Designing an antibody Fv against an antitoxin

The target is an antitoxin with this sequence: MDYKERITASASVMLGKPVIRGTRVTVALLLEKLSEGVTIQELLEAYPHLAKEDILAALSYSADVISREELIES

The starting Fv, with its heavy and light chains each numbered sequentially, is: VH: QVQLVQSGAEVKKPGASVKVSCKASGYTSTENISHWVRQAPGQGLEWMGRISMNYGNTKYAPRLQDRVTMTRDTSTSTVYMELSSLRSEDTAVYYCARVEFYGEEGESGLQYWGQGTTVTVSS VL: DVVMTQSPLSLPVTLGQPASISCKSSQSLQNSFGNTNLNWFQQRPGQSPRRLIYKASNRASGVPDRFSGSGSGTDFTLKISRVEAEDVGVYYCMQNRKAPYTFGQGTRLEIK

Predicted complex (target, then binder):
Amino acid sequence: MDYKERITASASVMLGKPVIRGTRVTVALLLEKLSEGVTIQELLEAYPHLAKEDILAALSYSADVISREELIES
Amino acid sequence: QVQLVQSGAEVKKPGASVKVSCKASGYTSTENISHWVRQAPGQGLEWMGRISMNYGNTKYAPRLQDRVTMTRDTSTSTVYMELSSLRSEDTAVYYCARVEFYGEEGESGLQYWGQGTTVTVSS
Amino acid sequence: DVVMTQSPLSLPVTLGQPASISCKSSQSLQNSFGNTNLNWFQQRPGQSPRRLIYKASNRASGVPDRFSGSGSGTDFTLKISRVEAEDVGVYYCMQNRKAPYTFGQGTRLEIK
Repeated sequence: MDYKERITASASVMLGKPVIRGTRVTVALLLEKLSEGVTIQELLEAYPHLAKEDILAALSYSADVISREELIES
Repeated sequence: QVQLVQSGAEVKKPGASVKVSCKASGYTSTENISHWVRQAPGQGLEWMGRISMNYGNTKYAPRLQDRVTMTRDTSTSTVYMELSSLRSEDTAVYYCARVEFYGEEGESGLQYWGQGTTVTVSS
Repeated sequence: DVVMTQSPLSLPVTLGQPASISCKSSQSLQNSFGNTNLNWFQQRPGQSPRRLIYKASNRASGVPDRFSGSGSGTDFTLKISRVEAEDVGVYYCMQNRKAPYTFGQGTRLEIK
């Protein structure tokens, strides 16, 4: 999934947090809900202006970001 | 304040199609969903479907899905509902209703309503 | 489809007295986010519907505080604490938990 067409960040929208393009729904919100066991279908029922591909793009973006990060142990 | 203005009344014959428009004033955002609801004379409300301004993705009531088409024009903040193969029982007032999304909140009911468009189907 | 059942269907009320309208759904309207997807609308004679209550108990902007909603799960109530002449019309509950969205039959409020 190429997330570049669906994920954007701008200082004027949600303080620059990554969001689904054209919305104020953050990638972080979607990940948090998925981690709580909310299904993609349930997300789309609550956010019917989104498409399944937006949720997959949020996951793909996050996977890319994580693949470039190192965990810091303290 | 959001205002929805619908196209004017229509008189159609059975078998024809009708296309009703609904324009929102003052909108620049694509983060909204428009719904269509109809009301036959003396009857209650029937949800027909919805369309997202974002992608134009739609969900139709199963009873109407073979005859209804919804489209949108983001540049004019306008949505359209087309109902084909009209029958006398399609005589109704057709309302558009809109939900706007603020922040990260999910959909909350039919927030704004248009003035309604009377469609009369008669021979 | 989720069936919405209102009662009473006709509600004559004396001016200044309270009114109460019941709405029951065939399935729970609570979603996985903890919200209850139940709405109330007022339709005055000759006018478009107007949203009164969303998420079961939240009053919409510009709606007088004499209107209140309550309930959870499958049982919901709209109350008007003191009926005024402008409250005449038909009241509908609607669920938006699951498409197709469905309305109750309507309750006609009249001044007797």

All structures and binding effects here, however believable, are computed rather than measured.

What happens when the starting design takes heavy Ile33Gln + Gly103Ser? Ile33, in CDR-H1, rests against target Pro48 and His49, while Gly103, in CDR-H3, grazes target Arg24. The variant is predicted to bind far worse, so the start remains the working design. It cannot be placed reliably on the target, which leaves no new contacts to inspect, and neither mutation can be blamed alone.

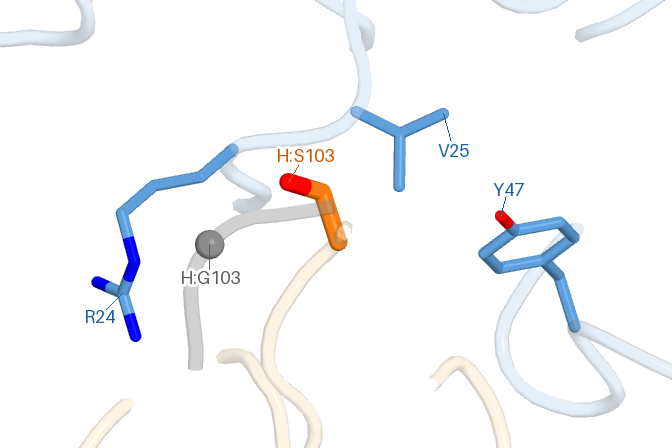
Heavy Gly103Ser is overlaid on the earlier design's pose near target Arg24, Val25 and Tyr47, with the old residue gray, the new one orange and the target's residues blue. These views use one predicted model apiece and draw its polar contacts as dashes; the text counts only contacts that most of the models share.

How does heavy Ile33Gln + Asn54Thr fare? Ile33 lies against target Pro48 and His49, and Asn54, in CDR-H2, meets the same histidine. This pair underperforms badly in silico and is dropped. Again no dependable binding geometry emerges. Both rounds share Gln33, so a longer, polar side chain may fit poorly beside the target's proline, though neither round isolates it.

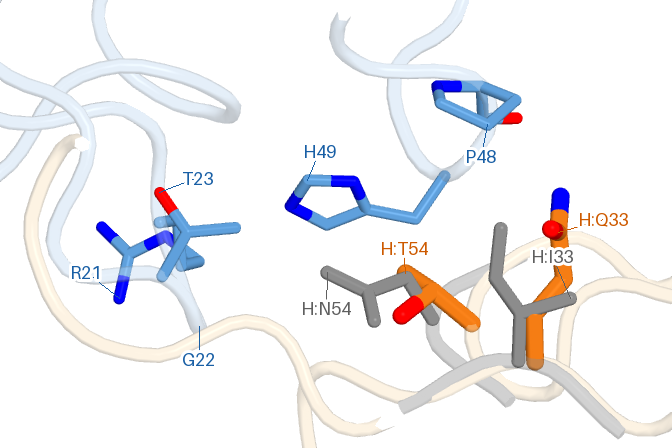
Heavy Ile33Gln + Asn54Thr is shown with target Arg21, Gly22, Thr23, Pro48 and His49.

What does heavy Arg50Leu do in CDR-H2, where the arginine leans on target Pro48? Predicted binding is about the same, and the arginine stays. Leucine only skims Pro48, and heavy Tyr55 loses its hydrogen bond to target Arg6 and its packing against target Ala51. These contacts appear to count for little in this setting.

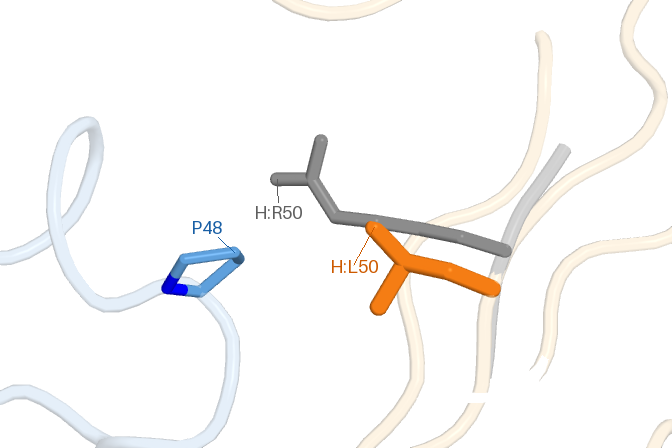
Heavy Arg50Leu is shown beside target Pro48.

What if heavy Ile33Ala shortens the side chain that meets target Pro48 and His49? The mutation is expected neither to help nor to hurt, and it is not kept. Alanine makes no lasting contact with the target, which suggests that isoleucine gains little overall from its own fit here.

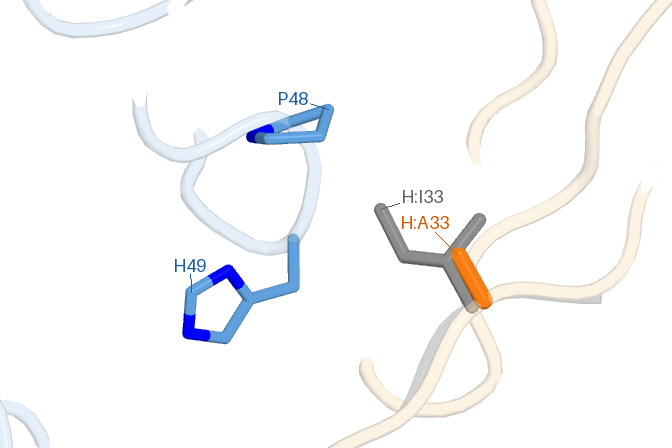
Heavy Ile33Ala is shown with target Pro48 and His49.

What comes of heavy Glu31Lys + Tyr102Pro? Glu31, in CDR-H1, forms a salt bridge with target Arg24 and a hydrogen bond to its backbone. It also lies against target Thr23 and His49 and hydrogen-bonds to that histidine. Tyr102, in CDR-H3, just reaches target Arg24. Binding is predicted to be far worse, and the working design is unchanged. The model offers no trustworthy placement for the variant. Lysine would put a positive charge beside a positive arginine, and proline could distort CDR-H3, so either or both may be responsible.

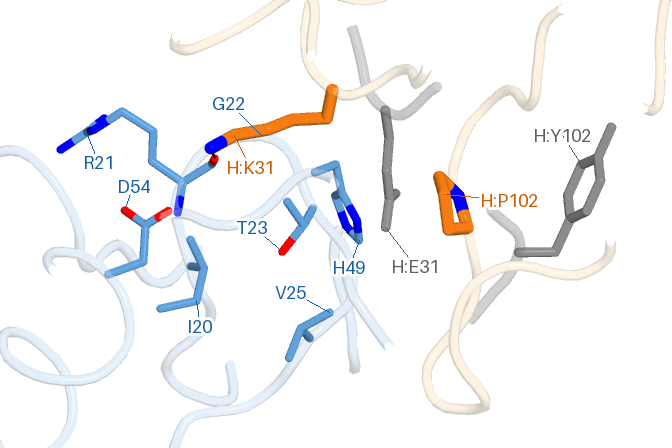
Heavy Glu31Lys + Tyr102Pro is shown among target residues including Arg21, Thr23, Val25 and His49.

How does heavy Ile33Val + Glu107Asn compare? Ile33 contacts target Pro48 and His49, while Glu107, in CDR-H3, touches target Pro48 and shares a backbone-to-backbone hydrogen bond with target Ala46. The pair outperforms the start in silico and becomes the working design. Val33 keeps the isoleucine's partners, and Asn107 keeps the glutamate's contacts while also settling against Ala46. Target Glu45 trades its salt bridge with light Arg97 for one with heavy Arg50 and gains a hydrogen bond from light Tyr101. Removing a negative charge near Glu45 may help, but the two mutations' shares cannot be separated.

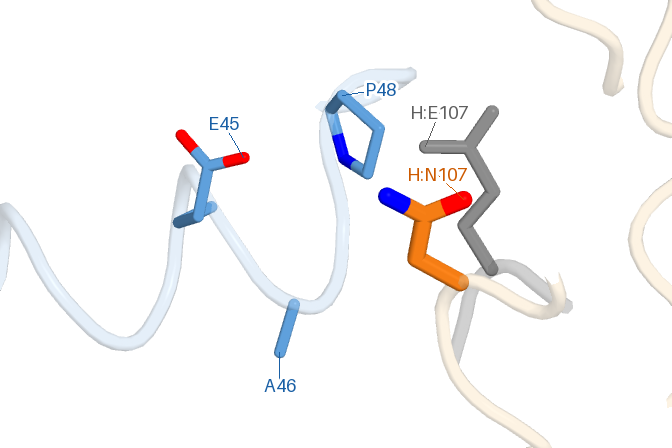
Heavy Glu107Asn is shown with target Glu45, Ala46 and Pro48.

What is the effect of heavy Asn54His? In the working design, this asparagine only brushes target Thr23 and His49. The variant performs about equally in silico, so Asn54 remains. Histidine makes similarly faint contact with target Arg21, Gly22 and His49, as might be expected at the rim of an interface.

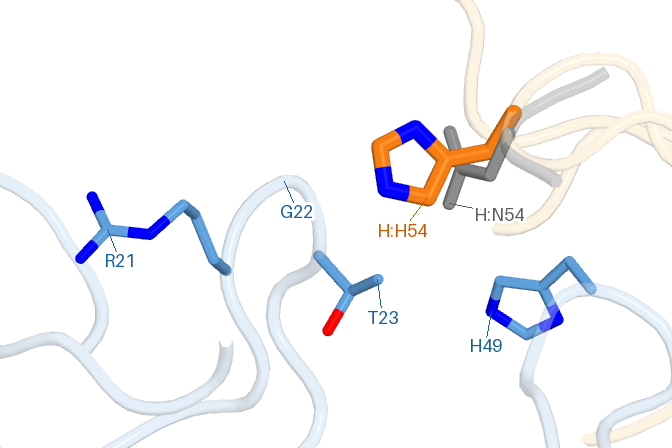
Heavy Asn54His is shown near target Arg21, Gly22, Thr23 and His49.

What about light Phe33Leu, in CDR-L1? The phenylalanine ring spreads across target Lys33, Val38, Leu43, Ala46 and Tyr47. Predicted binding hardly moves, and phenylalanine is retained. Leucine reaches only target Lys33 and Ala46, and heavy Glu31 loses its hydrogen bond to target His49. A smaller hydrophobic side chain seems to supply most of what this patch needs.

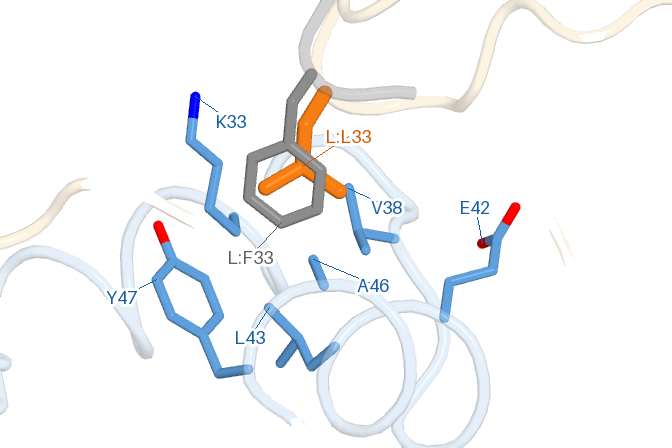
Light Phe33Leu is shown with target Lys33, Val38, Glu42, Leu43, Ala46 and Tyr47.

Where does heavy Tyr55Ser lead? This CDR-H2 tyrosine hydrogen-bonds to target Arg6 and Asp54 and presses against target Leu50, Ala51 and Asp54. The serine variant is predicted to bind better and is carried forward. Ser55 makes only glancing contact with target His49, Leu50 and Ala51, but nearby heavy Ser52 gains a hydrogen bond to the His49 backbone. Hydrogen bonds between heavy Glu31 and target His49, and between light Tyr101 and target Glu45, are lost. Removing the bulky ring may let CDR-H2 sit more comfortably against the target loop, outweighing the contacts given up.

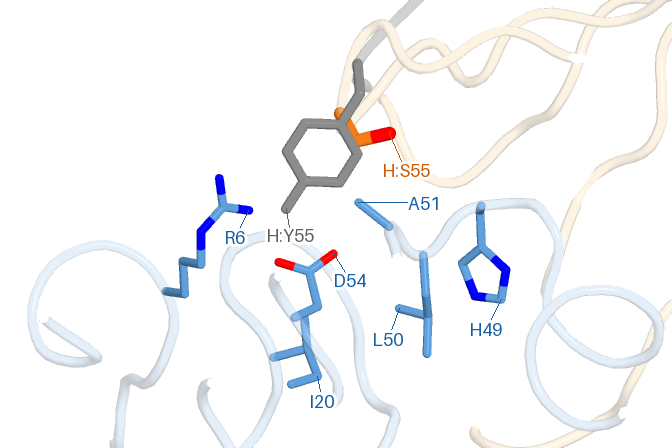
Heavy Tyr55Ser is shown with target Arg6, Ile20, His49, Leu50, Ala51 and Asp54.

How does the design respond to heavy Glu104Lys? This CDR-H3 glutamate nestles against target Met14, Thr26 and Leu29 and hydrogen-bonds to both the side chain and backbone of Thr26. Its own backbone bonds to target Tyr47. The mutation is expected to hurt binding and is set aside. Of those contacts, lysine keeps only Leu29 and the bond to Tyr47. Gains elsewhere, including heavy Tyr102 against target Arg24, do not compensate. The likely cost is at Thr26, whose hydrogen bonds a carboxylate can accept and a lysine side chain cannot.

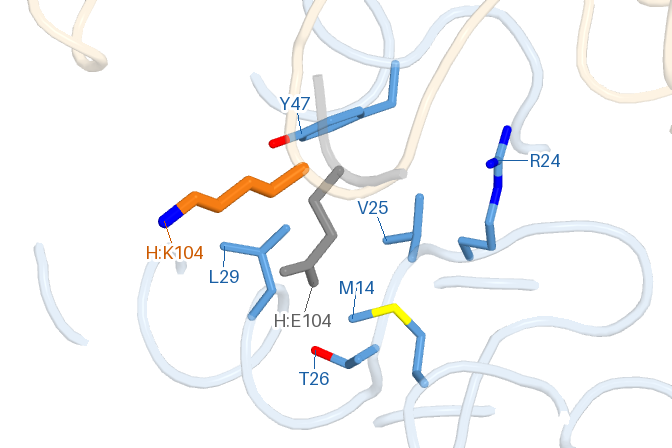
Heavy Glu104Lys is shown with target Met14, Arg24, Val25, Thr26, Leu29 and Tyr47.

What if heavy Glu104Phe puts a ring where the glutamate meets target Met14, Thr26 and Leu29? This variant underperforms the working design in silico, so Glu104 stays. Phenylalanine preserves only the backbone bond to target Tyr47, and heavy Asn107 loses a hydrogen bond to the backbone of target Glu45. Since a positive and a hydrophobic replacement both lose the Thr26 bonds, the site probably favors a well-placed acceptor.

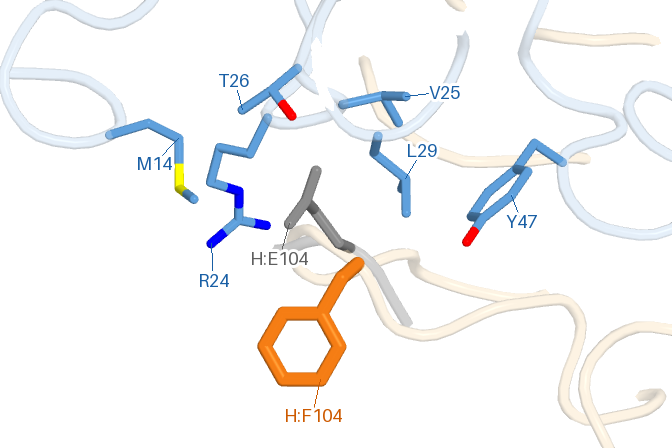
Heavy Glu104Phe is shown with target Met14, Arg24, Val25, Thr26, Leu29 and Tyr47.

What follows from heavy Gly106Pro, at a CDR-H3 glycine in slight contact with target Ala46 and Tyr47? Better binding is predicted, and proline joins the working design. Its ring fits against both target residues, although light Phe33 loses touch with target Val38. Proline adds nonpolar surface and restricts the backbone, so it may both fill a gap and hold the loop in a suitable shape.

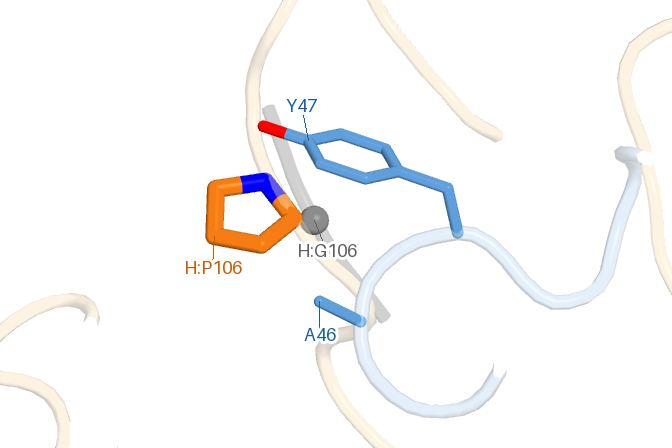
Heavy Gly106Pro is shown beside target Ala46 and Tyr47.

What does heavy Val33Ala do in this design, where valine sits against target Pro48 and His49? It is predicted to bind worse, and valine is kept. Alanine has no persistent target contact, though heavy Glu31 picks up target Gly22 and light Phe33 regains target Val38. Alanine made little difference when it replaced isoleucine in the starting design. Valine may fit better than isoleucine did, or this contact may matter more now that the neighboring loops have changed.

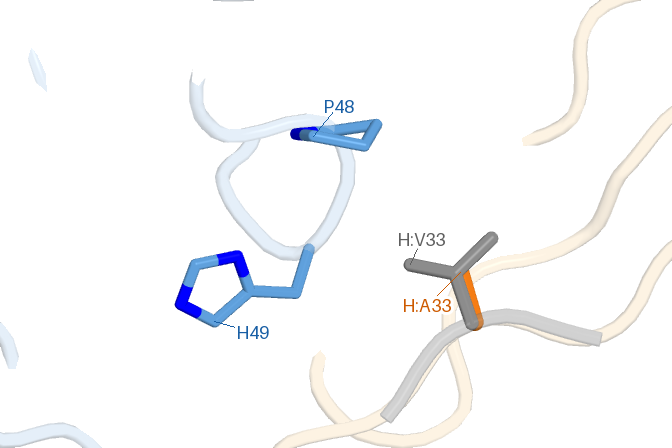
Heavy Val33Ala is shown with target Pro48 and His49.

How does light Asn96Ser turn out, at a CDR-L3 residue that grazes target Glu45? The prediction is essentially unchanged, and the mutation is not adopted. Serine holds no stable contact with the target. Light Lys98 comes against target Glu45, while heavy Asn57 leaves target Ala51. Light position 96 appears to contribute little directly.

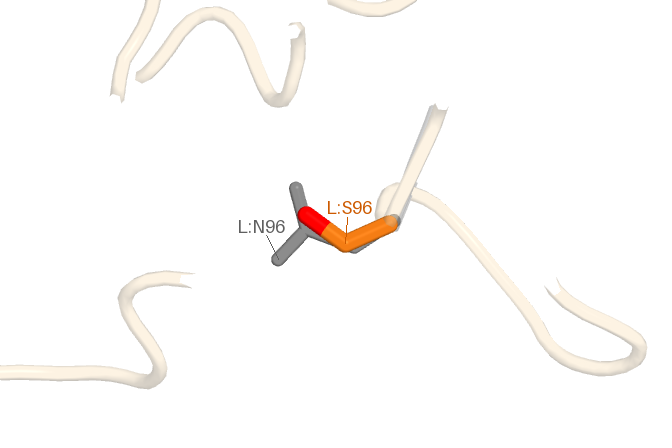
Light Asn96Ser is shown with no target residue near enough to draw.

What results from heavy Ser52Met? This CDR-H2 serine lies against target His49 and hydrogen-bonds to its backbone. The mutation is expected to hurt binding severely, so serine stays. No reliable pose is found, and the contacts therefore cannot explain the result. Methionine lacks the hydroxyl for that bond and is plausibly too long for such a close approach.

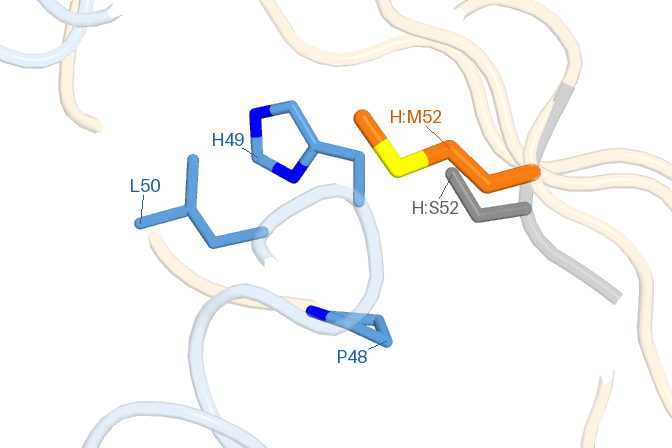
Heavy Ser52Met is shown with target Pro48, His49 and Leu50.

The best design of the series carries heavy Ile33Val + Tyr55Ser + Gly106Pro + Glu107Asn. It is predicted to bind far better than the start, and its interface is modelled with moderate confidence. Its sequence is: VH: QVQLVQSGAEVKKPGASVKVSCKASGYTSTENVSHWVRQAPGQGLEWMGRISMNSGNTKYAPRLQDRVTMTRDTSTSTVYMELSSLRSEDTAVYYCARVEFYGEEPNSGLQYWGQGTTVTVSS VL: DVVMTQSPLSLPVTLGQPASISCKSSQSLQNSFGNTNLNWFQQRPGQSPRRLIYKASNRASGVPDRFSGSGSGTDFTLKISRVEAEDVGVYYCMQNRKAPYTFGQGTRLEIK

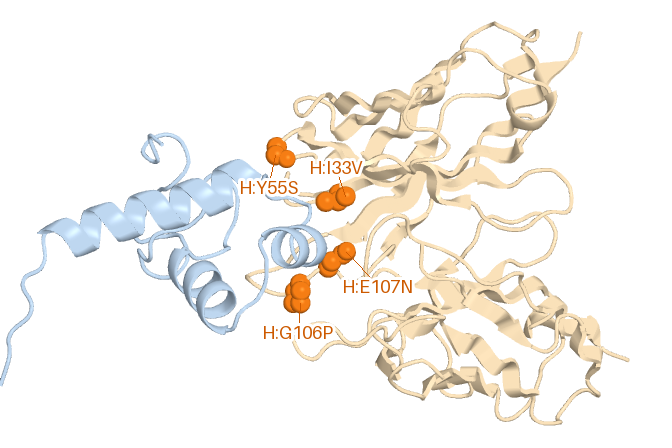
The whole final complex is shown with the target pale blue, the binder pale orange and the side chains that differ from the start as orange spheres.

The predictions favor a binder that fits closely around the target stretch from Glu45 to His49. Valine at heavy 33 and phenylalanine at heavy 101 cover target Pro48 and His49, while a small, hydrogen-bonding serine at heavy 52 meets the His49 backbone. Proline at heavy 106 covers target Ala46 and Tyr47, and serine is preferred to tyrosine at heavy 55. Neutral asparagine at heavy 107 is favored at least in combination with heavy Val33.

Polar contacts surround this core. Heavy 104 favors glutamate to accept hydrogen bonds from target Thr26. Heavy Glu31 pairs with target Arg24, though it is never mutated alone. In the final model, heavy Arg50 and light Tyr101 engage target Glu45, and light Ser32 and Arg97 engage target Glu42. Heavy 50 and 54 and light 33 and 96 each tolerate the one substitution tried there alone. The predictions argue against methionine at heavy 52, lysine or phenylalanine at heavy 104, and trimming heavy Val33 to alanine. With less certainty, because they appear only in pairs, they also caution against heavy Gln33, Lys31 and Pro102.